# Nanobody mutations against a nucleotidyltransferase domain-containing protein

The target is a nucleotidyltransferase domain-containing protein from Actinomycetota, possibly just one domain of it: MSTRADASLEQVLAAAGARFAYLFGSRASGQARADSDADIAVMPTRELGLRAQARLAQGLARALAVPDLDLVLLDRATLELRGHIVQTGRLLFSADEPARVAFEVRTRSEYLDFLPTLKALERAYLAQVARHGL

The starting nanobody, numbered sequentially along its chain: QVQLQESGGGLVQPGGSLRLSCAASGRTFGIDASSWFRQAPGKEREFVAVANWDPGNTFYADSVQGRFTVSRDDAKNTVYLQMNSLKPEDTAVYYCAIYEFDSDGDYNEYWGQGTQVTVSS

Here is the predicted structure of the unmutated complex.
């Protein structure tokens, strides 16, 4: 079978003005079931309107032959989510590789700087739960 | 209202070349991206090429990589598909599409009516 699906993926992303895109979640880790949703993160060149977002999600779902798709826009994602995607995701598409590398470097740097704070807060919360029986 | 007209199709021998044109008329605010698709009789429409004109990248289907080239003449609101080393399997109706973003970050998609390319000895 041809890799025509990959070419359709590139058309959908390029038409929407995507700089780059990642697959993440269970499909990126190889733990997806056949009927699992796909998780795709996209960095656009400009903020996308609601209709453009819906069209992008629909086009990606068709290109990947999946029943549903969770779309994340990286220009609006939290640091925690961006860090997760950079660390565990798989690159699907890049139309601006210098921007992609800069994004990954900055995200890893910010995420690693923040991680000790997150772990400290997690420990404090779990200690509170143990004392109070939440 | 934007309208697209493809031209430049025709009958050509294997190994030959054609240049397709896709001229946009009507009111446009700029072409942000363009694509080419093709459809052979009895087959589904097939991706050929796409260009994002900002930041300026192009992508091609594997079957045409190295043989086809997309370009743009912004002053004429025209997009071109240069097709070299044509093969019988390139025979199809070729469609041009353009994508134009508005101020809300949504975009409109406009399609041409198609132009026939036939590659036969």
């Amino acid at each position: 079978m041809s890799t025509r699906a990959d070419a359709s993926l590139e058309q959908v992303l390029a038409a929407a003005g995507a700089r780059f895109a990642y697959l993440f979640g269970s499909r990126a880790s190889g733990q997806a079931r056949a009927d699992s949703d796909a998780d795709i993160a996209v960095m656009p060149t400009r903020e996308l309107g609601l209709r453009a977002q819906a069209r992008l999600a629909q086009g990606l779902a068709r290109a990947l032959a999946v029943p549903d798709l969770d779309l994340v826009l990286l220009d609006r994602a939290t640091l925690e989510l961006r860090g997760h995607i950079v660390q565990t995701g798989r690159l699907l598409f890049s139309a601006d590789e210098p921007a992609r590398v800069a994004f990954e470097v900055r995200t890893r740097s910010e995420y690693l700087d923040f991680l000790p704070t997150l772990k400290a807060l997690e420990r404090a919360y779990l200690a509170q739960v143990a004392r109070h029986g939440l | 209202q934007v309208q697209l007209q493809e031209s430049g199709g025709g009958l050509v021998q294997p190994g030959g070349s054609l240049r397709l044109s896709c001229a946009a008329s009507g009111r446009t605010f700029g072409i942000d991206a363009s694509s080419w698709f093709r459809q052979a009789p009895g087959k589904e429409r097939e991706f050929v090429a796409v260009a994002n004109w900002d930041p300026g990248n192009t992508f091609y289907a594997d079957s045409v990589q190295g043989r086809f080239t997309v370009s743009r003449d912004d002053a004429k609101n025209t997009v071109y598909l240069q097709m070299n080393s044509l093969k019988p399997e390139d025979t199809a109706v070729y469609y041009c599409a353009i994508y134009e973003f508005d101020s809300d970050g949504d975009y409109n998609e406009y399609w041409g009516q198609g132009t026939q390319v036939t590659v036969s000895s």

Every structure and every effect on binding described here is a computed prediction, with no experiment behind it.

## Step 1: F101L and G105L

With F101L and G105L, both in CDR3, the design ranks far worse than the start. The binder's Phe101 originally packs against the target's Ala16, Arg46 and Leu48, and its Gly105 makes a backbone-to-backbone hydrogen bond with the target's Gly49. The double mutant cannot be placed reliably. Leucine lacks both the flat face of phenylalanine and the backbone freedom of glycine, so either swap could be responsible.

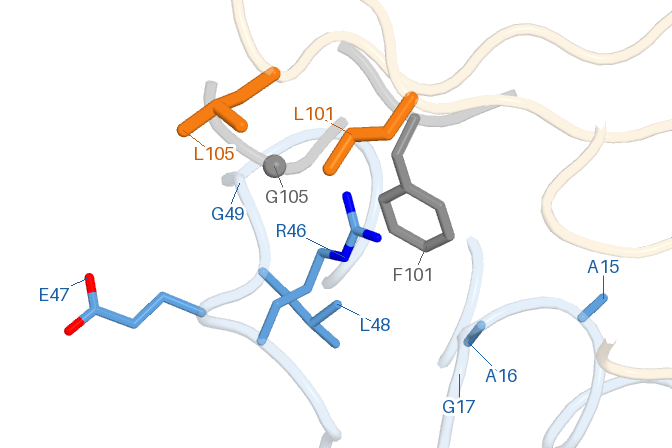
F101L and G105L, laid onto the earlier pose near target Ala16, Arg46, Leu48 and Gly49, with old side chains gray, new ones orange and target residues blue. Throughout, dashed lines are the polar contacts of just the one model drawn; a bond that most other predictions lack is treated as absent in the text.

## Step 2: N57I and F101W

N57I in CDR2 and F101W in CDR3 rank about level with the start, which remains the running best. Isoleucine cannot keep Asn57's hydrogen bond to the backbone of target Ala95, but it still rests on that residue and reaches target Arg19 and Asp96. Trp101 has the same partners as Phe101, suggesting room for a larger ring, although the two mutations could be offsetting each other.

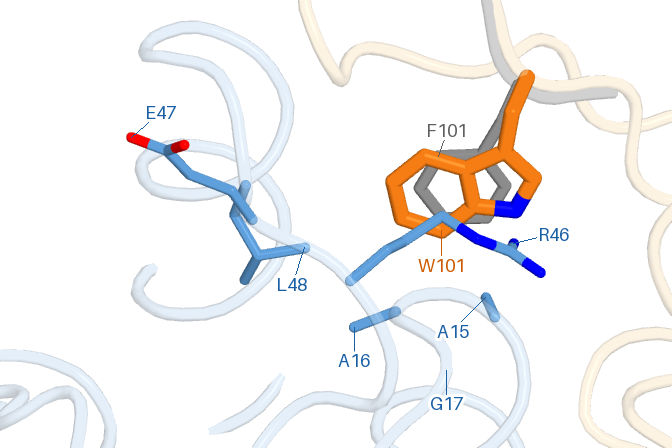
F101W beside target Ala16, Arg46 and Leu48.

## Step 3: D32N and N108D

The pair D32N and N108D ranks higher and becomes the running best. In CDR1, Asp32 gives up a salt bridge to target Arg46, and its replacement only grazes target Ala14, Ala15 and Gly17. In CDR3, Asp108 stays at the fringe, putting a negative charge near target Arg55. The binder's Pro55 also settles against target Ala95 and Asp96. The gain cannot be assigned to either mutation, but the original salt bridge appears dispensable.

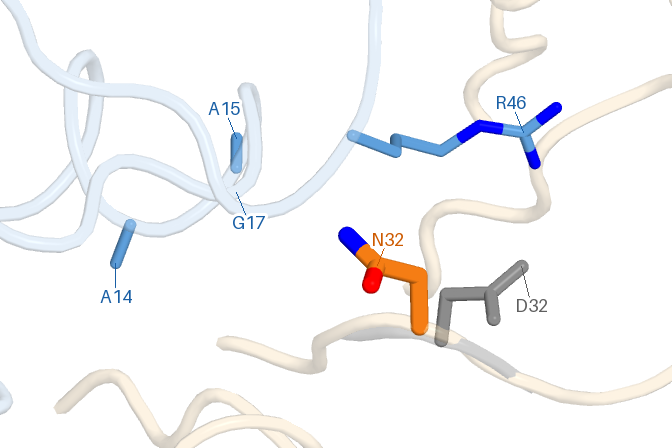
D32N with target Ala14, Ala15, Gly17 and Arg46.

## Step 4: F101R, D102W and G105V

Combining F101R, D102W and G105V ranks far lower than the running best. No dependable pose emerges to replace Phe101's packing or the backbone hydrogen bonds from binder Asp102 and Gly105 to target Arg46 and Gly49. Arginine would bring a positive charge close to Arg46, and valine would restrict the loop. Either is a plausible cause, as is the bulk of the tryptophan.

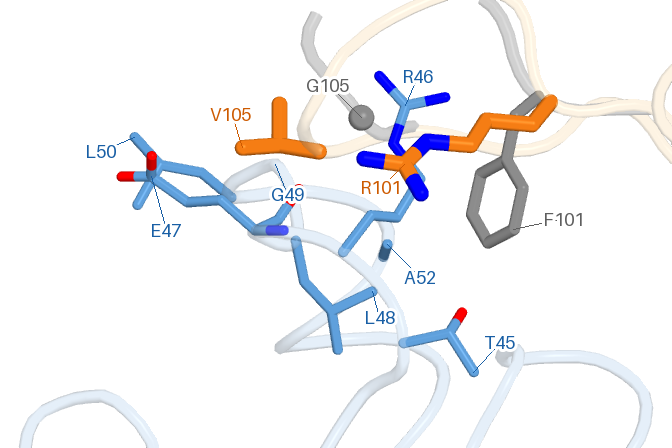
F101R and G105V, laid onto the earlier pose alongside target Arg46, Leu48 and Gly49.

## Step 5: F101Y

F101Y alone ranks much worse. Tyr101 keeps target Arg46 but loses Ala16 and Leu48, and the nanobody shifts, taking its Phe47 and Val50 off target Gln11. Size is an unlikely explanation, since tryptophan fitted in step 2. More probably, the hydroxyl at the ring's tip is poorly accommodated in this partly nonpolar site.

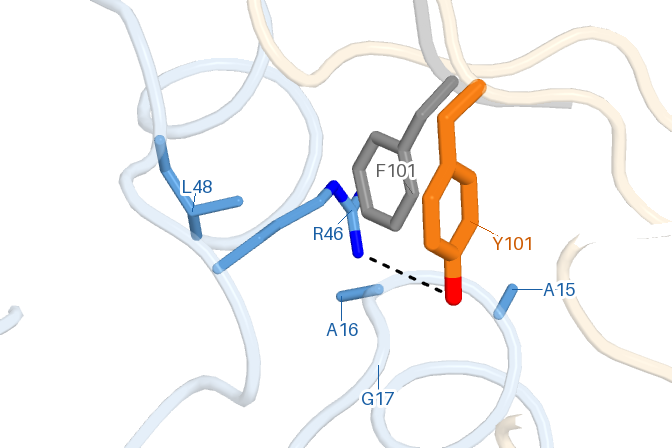
F101Y near target Ala16, Arg46 and Leu48.

## Step 6: V50I and D104S

V50I and D104S together land far down the ranking. In CDR2, Val50 covers target Gln11 and Ala14, whereas the longer isoleucine sits on Ala14 and Ala15. Ser104 gains a backbone hydrogen bond to target Gly49, which Asp104 only brushed. Meanwhile, binder Pro55 leaves target Ala95 and binder Asn57 loses its hydrogen bond there. The extra carbon may displace CDR2, though the serine's share is unknown.

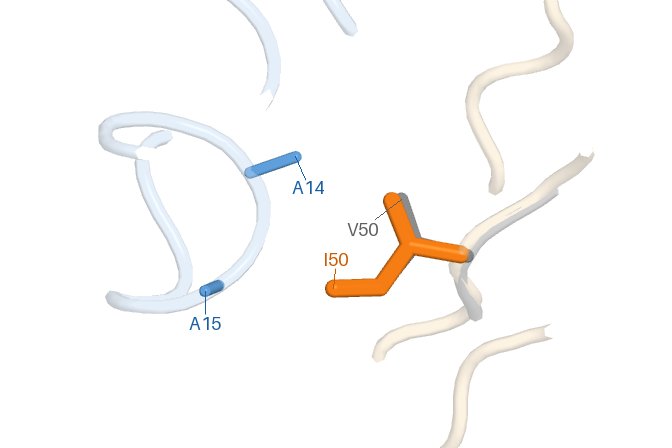
V50I by target Ala14 and Ala15, with the old binder laid onto the new pose.

## Step 7: G105R

On its own, G105R ranks far worse. Gly105 bonds to the backbone of target Gly49, but with arginine the prediction finds no convincing arrangement of the complex. Glycine can adopt tight turns and approach another chain closely, so a side chain here probably disturbs how CDR3 sits.

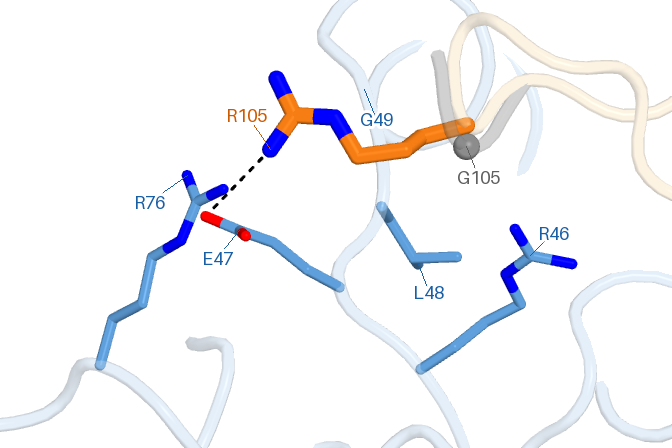
G105R and the target stretch from Arg46 to Gly49.

## Step 8: F59H and G105R

Pairing F59H with G105R also ranks far below the running best. This time Arg105 keeps the bond to target Gly49, lies against Glu47 and Leu48, and forms a salt bridge with Glu47. In CDR2, the more polar His59 trades Phe59's packing on target Glu10 and Phe93 for contact with Ser94, including a hydrogen bond to its backbone.

The nanobody moves, however, and its Phe47 and Val50 again leave target Gln11. The new polar contacts apparently do not make up for the lost packing.

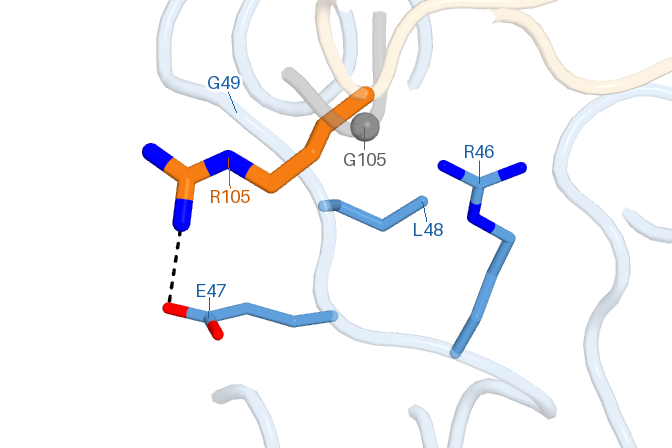
G105R with target Glu47, Leu48 and Gly49.

## Step 9: D54S, S103K and Y107P

The triple mutant D54S, S103K and Y107P ranks much lower. Its placement on the target is uncertain. Binder Asp54 and Ser103 were marginal contacts, but Tyr107 lay across target Ala15, Ala16, Ala52 and Arg55, with a backbone hydrogen bond to Arg55. Proline removes the aromatic surface and constrains the backbone, making it the natural suspect. The other two mutations also make the binder more positive near target arginines.

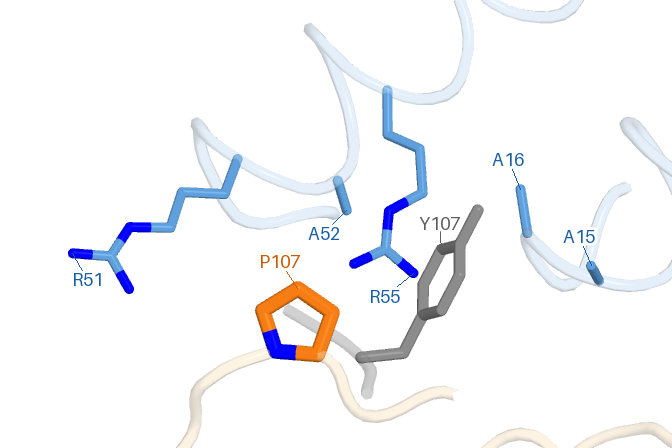
Y107P, laid onto the earlier pose by target Ala15, Ala16, Ala52 and Arg55.

## Step 10: Y107W

Y107W by itself ranks worse. Tryptophan keeps the packing on target Ala16, Ala52 and Arg55, as well as the backbone hydrogen bond, but misses Ala15. Leaving that small hydrophobic spot less covered may account for the drop.

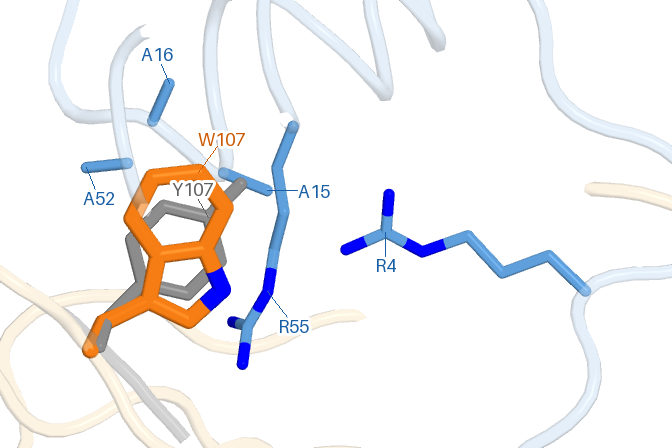
Y107W among target Ala15, Ala16, Ala52 and Arg55.

## Step 11: S35T and D108S

With S35T and D108S, the design ranks far lower. Binder Ser35 and Asp108 make only glancing contact with target Gln11 and Arg55, respectively, yet the variant has no trustworthy pose. Threonine adds a methyl group and serine removes a charge, but the contacts do not explain so large an effect.

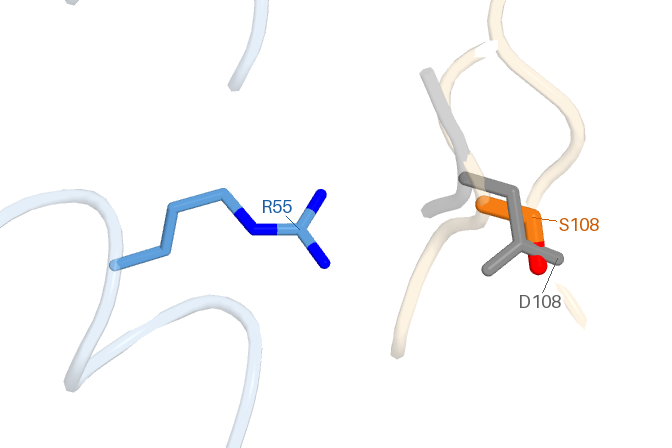
D108S next to target Arg55.

## Step 12: P55V

P55V ranks better and takes over as the running best. Valine in this CDR2 position packs on target Ala95 and Asp96, just as proline did. The difference is next door, where binder Asp54 now forms a salt bridge with target Arg46. Removing the proline ring may free the loop to make that pairing while preserving a compact hydrophobic contact.

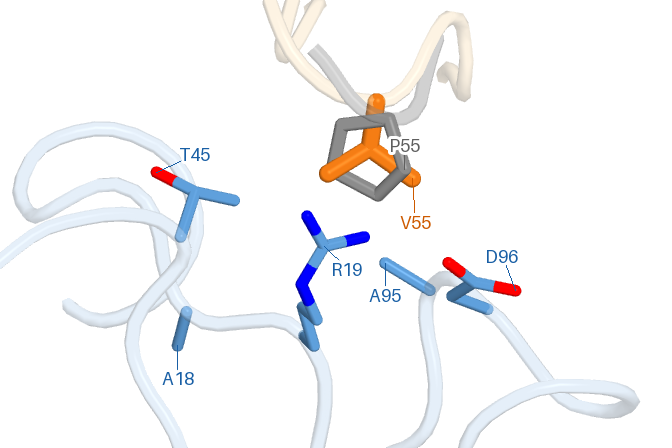
P55V with target Thr45, Ala95 and Asp96.

## Step 13: G30S, N57S and Y107W

Adding G30S, N57S and Y107W ranks higher, and all three are carried forward. Ser30 in CDR1 has no persistent target contact. Ser57 stays against target Ala95 without asparagine's hydrogen bond, and Trp107 makes the same contacts as in step 10.

Now, though, binder Ala33 and Val50 cover target Ala15, and binder Ser35 hydrogen-bonds to target Gln11. Some packing is lost, including binder Phe101 on target Leu48. The closer fit around Ala15 may compensate for what tryptophan leaves uncovered, but no single mutation can take the credit.

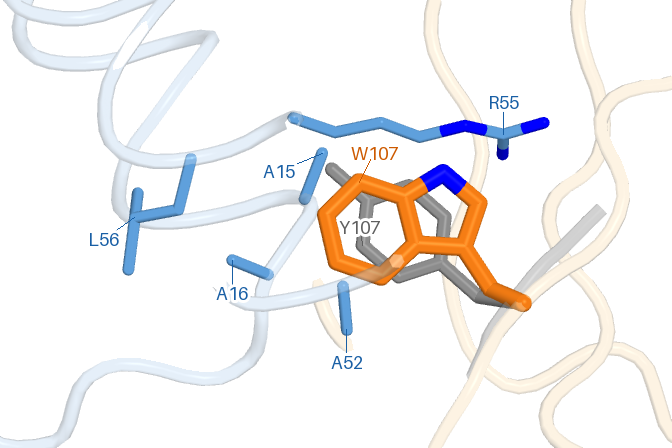
Y107W against target Ala16, Ala52 and Arg55.

## Step 14: S57Q

S57Q ranks far worse than the running best. Glutamine extends from target Ala95 to Asp96 and the pose changes. Binder Ala33 and Val50 lose target Ala15, and binder Phe47 loses target Gln11, despite a new salt bridge between binder Asp106 and target Arg55. Isoleucine also reached Asp96 in step 2 without evident harm, so glutamine's longer polar side chain is the likelier problem.

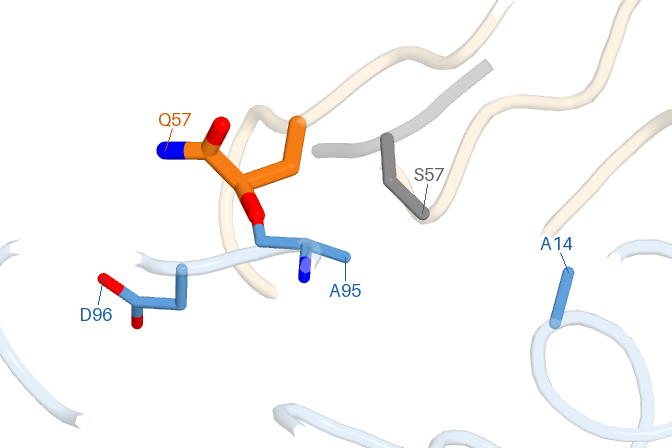
S57Q near target Ala14, Ala95 and Asp96.

## Step 15: Y99S

The CDR3 mutation Y99S ranks much lower. Tyr99 hydrogen-bonds to target Gln11 and packs on Ala15, while serine is too short to do more than skim Ala15. Binder Ser35 and Val50 also lose their contacts with Gln11 and Ala15, respectively. A new salt bridge from binder Asp102 to target Arg51 does not rescue the design, which suggests that the tyrosine organizes this patch.

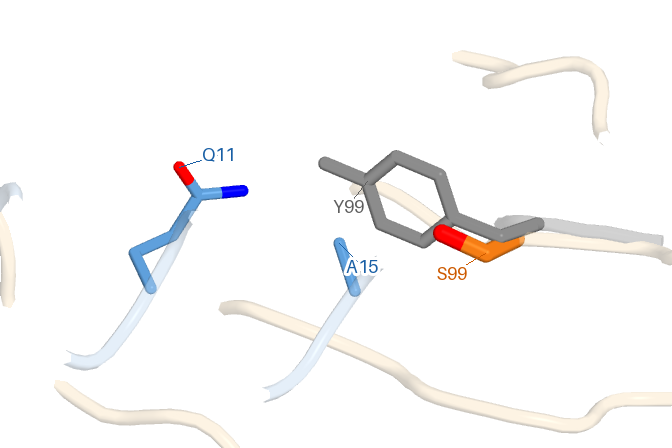
Y99S with target Gln11 and Ala15.

## The overall best and what this target wants

The design from step 13 is the overall best, carrying G30S, D32N, P55V, N57S, Y107W and N108D. It ranks far higher than the start, and its interface is predicted with confidence.

Its sequence is: QVQLQESGGGLVQPGGSLRLSCAASGRTFSINASSWFRQAPGKEREFVAVANWDVGSTFYADSVQGRFTVSRDDAKNTVYLQMNSLKPEDTAVYYCAIYEFDSDGDWDEYWGQGTQVTVSS

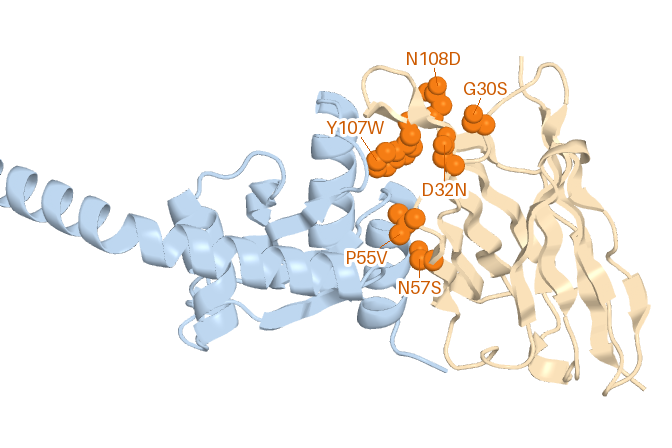
The final complex, with the target pale blue, the binder pale orange and the side chains that differ from the start as orange spheres.

The predictions favor close coverage of the target helix bearing Gln11, Ala14 and Ala15. On the binder, Ala33, Phe37, Phe47 and Val50 supply the nonpolar surface, while Ser35, Asn52 and Tyr99 supply hydrogen bonds. Tyrosine at position 99 offers both a ring and a hydroxyl with enough reach.

In CDR3, they favor phenylalanine at 101 against target Ala16 and Arg46, and glycine at 105 for backbone pairing with target Gly49. Binder Asp106 bonds to the backbone of target Arg51 and Ala52. Position 107 suits an aromatic ring across target Ala16, Ala52 and Arg55, with tryptophan ranking well only in a design where other residues cover Ala15.

In CDR2, the preferred arrangement puts compact Val55 and Ser57, together with aromatic Phe59, around target Ala95. Acidic residues complete the modelled interface, with binder Asp54 pairing with target Arg46 and framework Glu44 with target Arg4.

The predictions argue against tyrosine at binder position 101, bulky replacements for Gly105, glutamine at 57 and serine at 99. Several poorly ranked variants gain a salt bridge or hydrogen bond while losing their packing on target Gln11 or Ala15, so the models favor protecting that packing before adding polar contacts.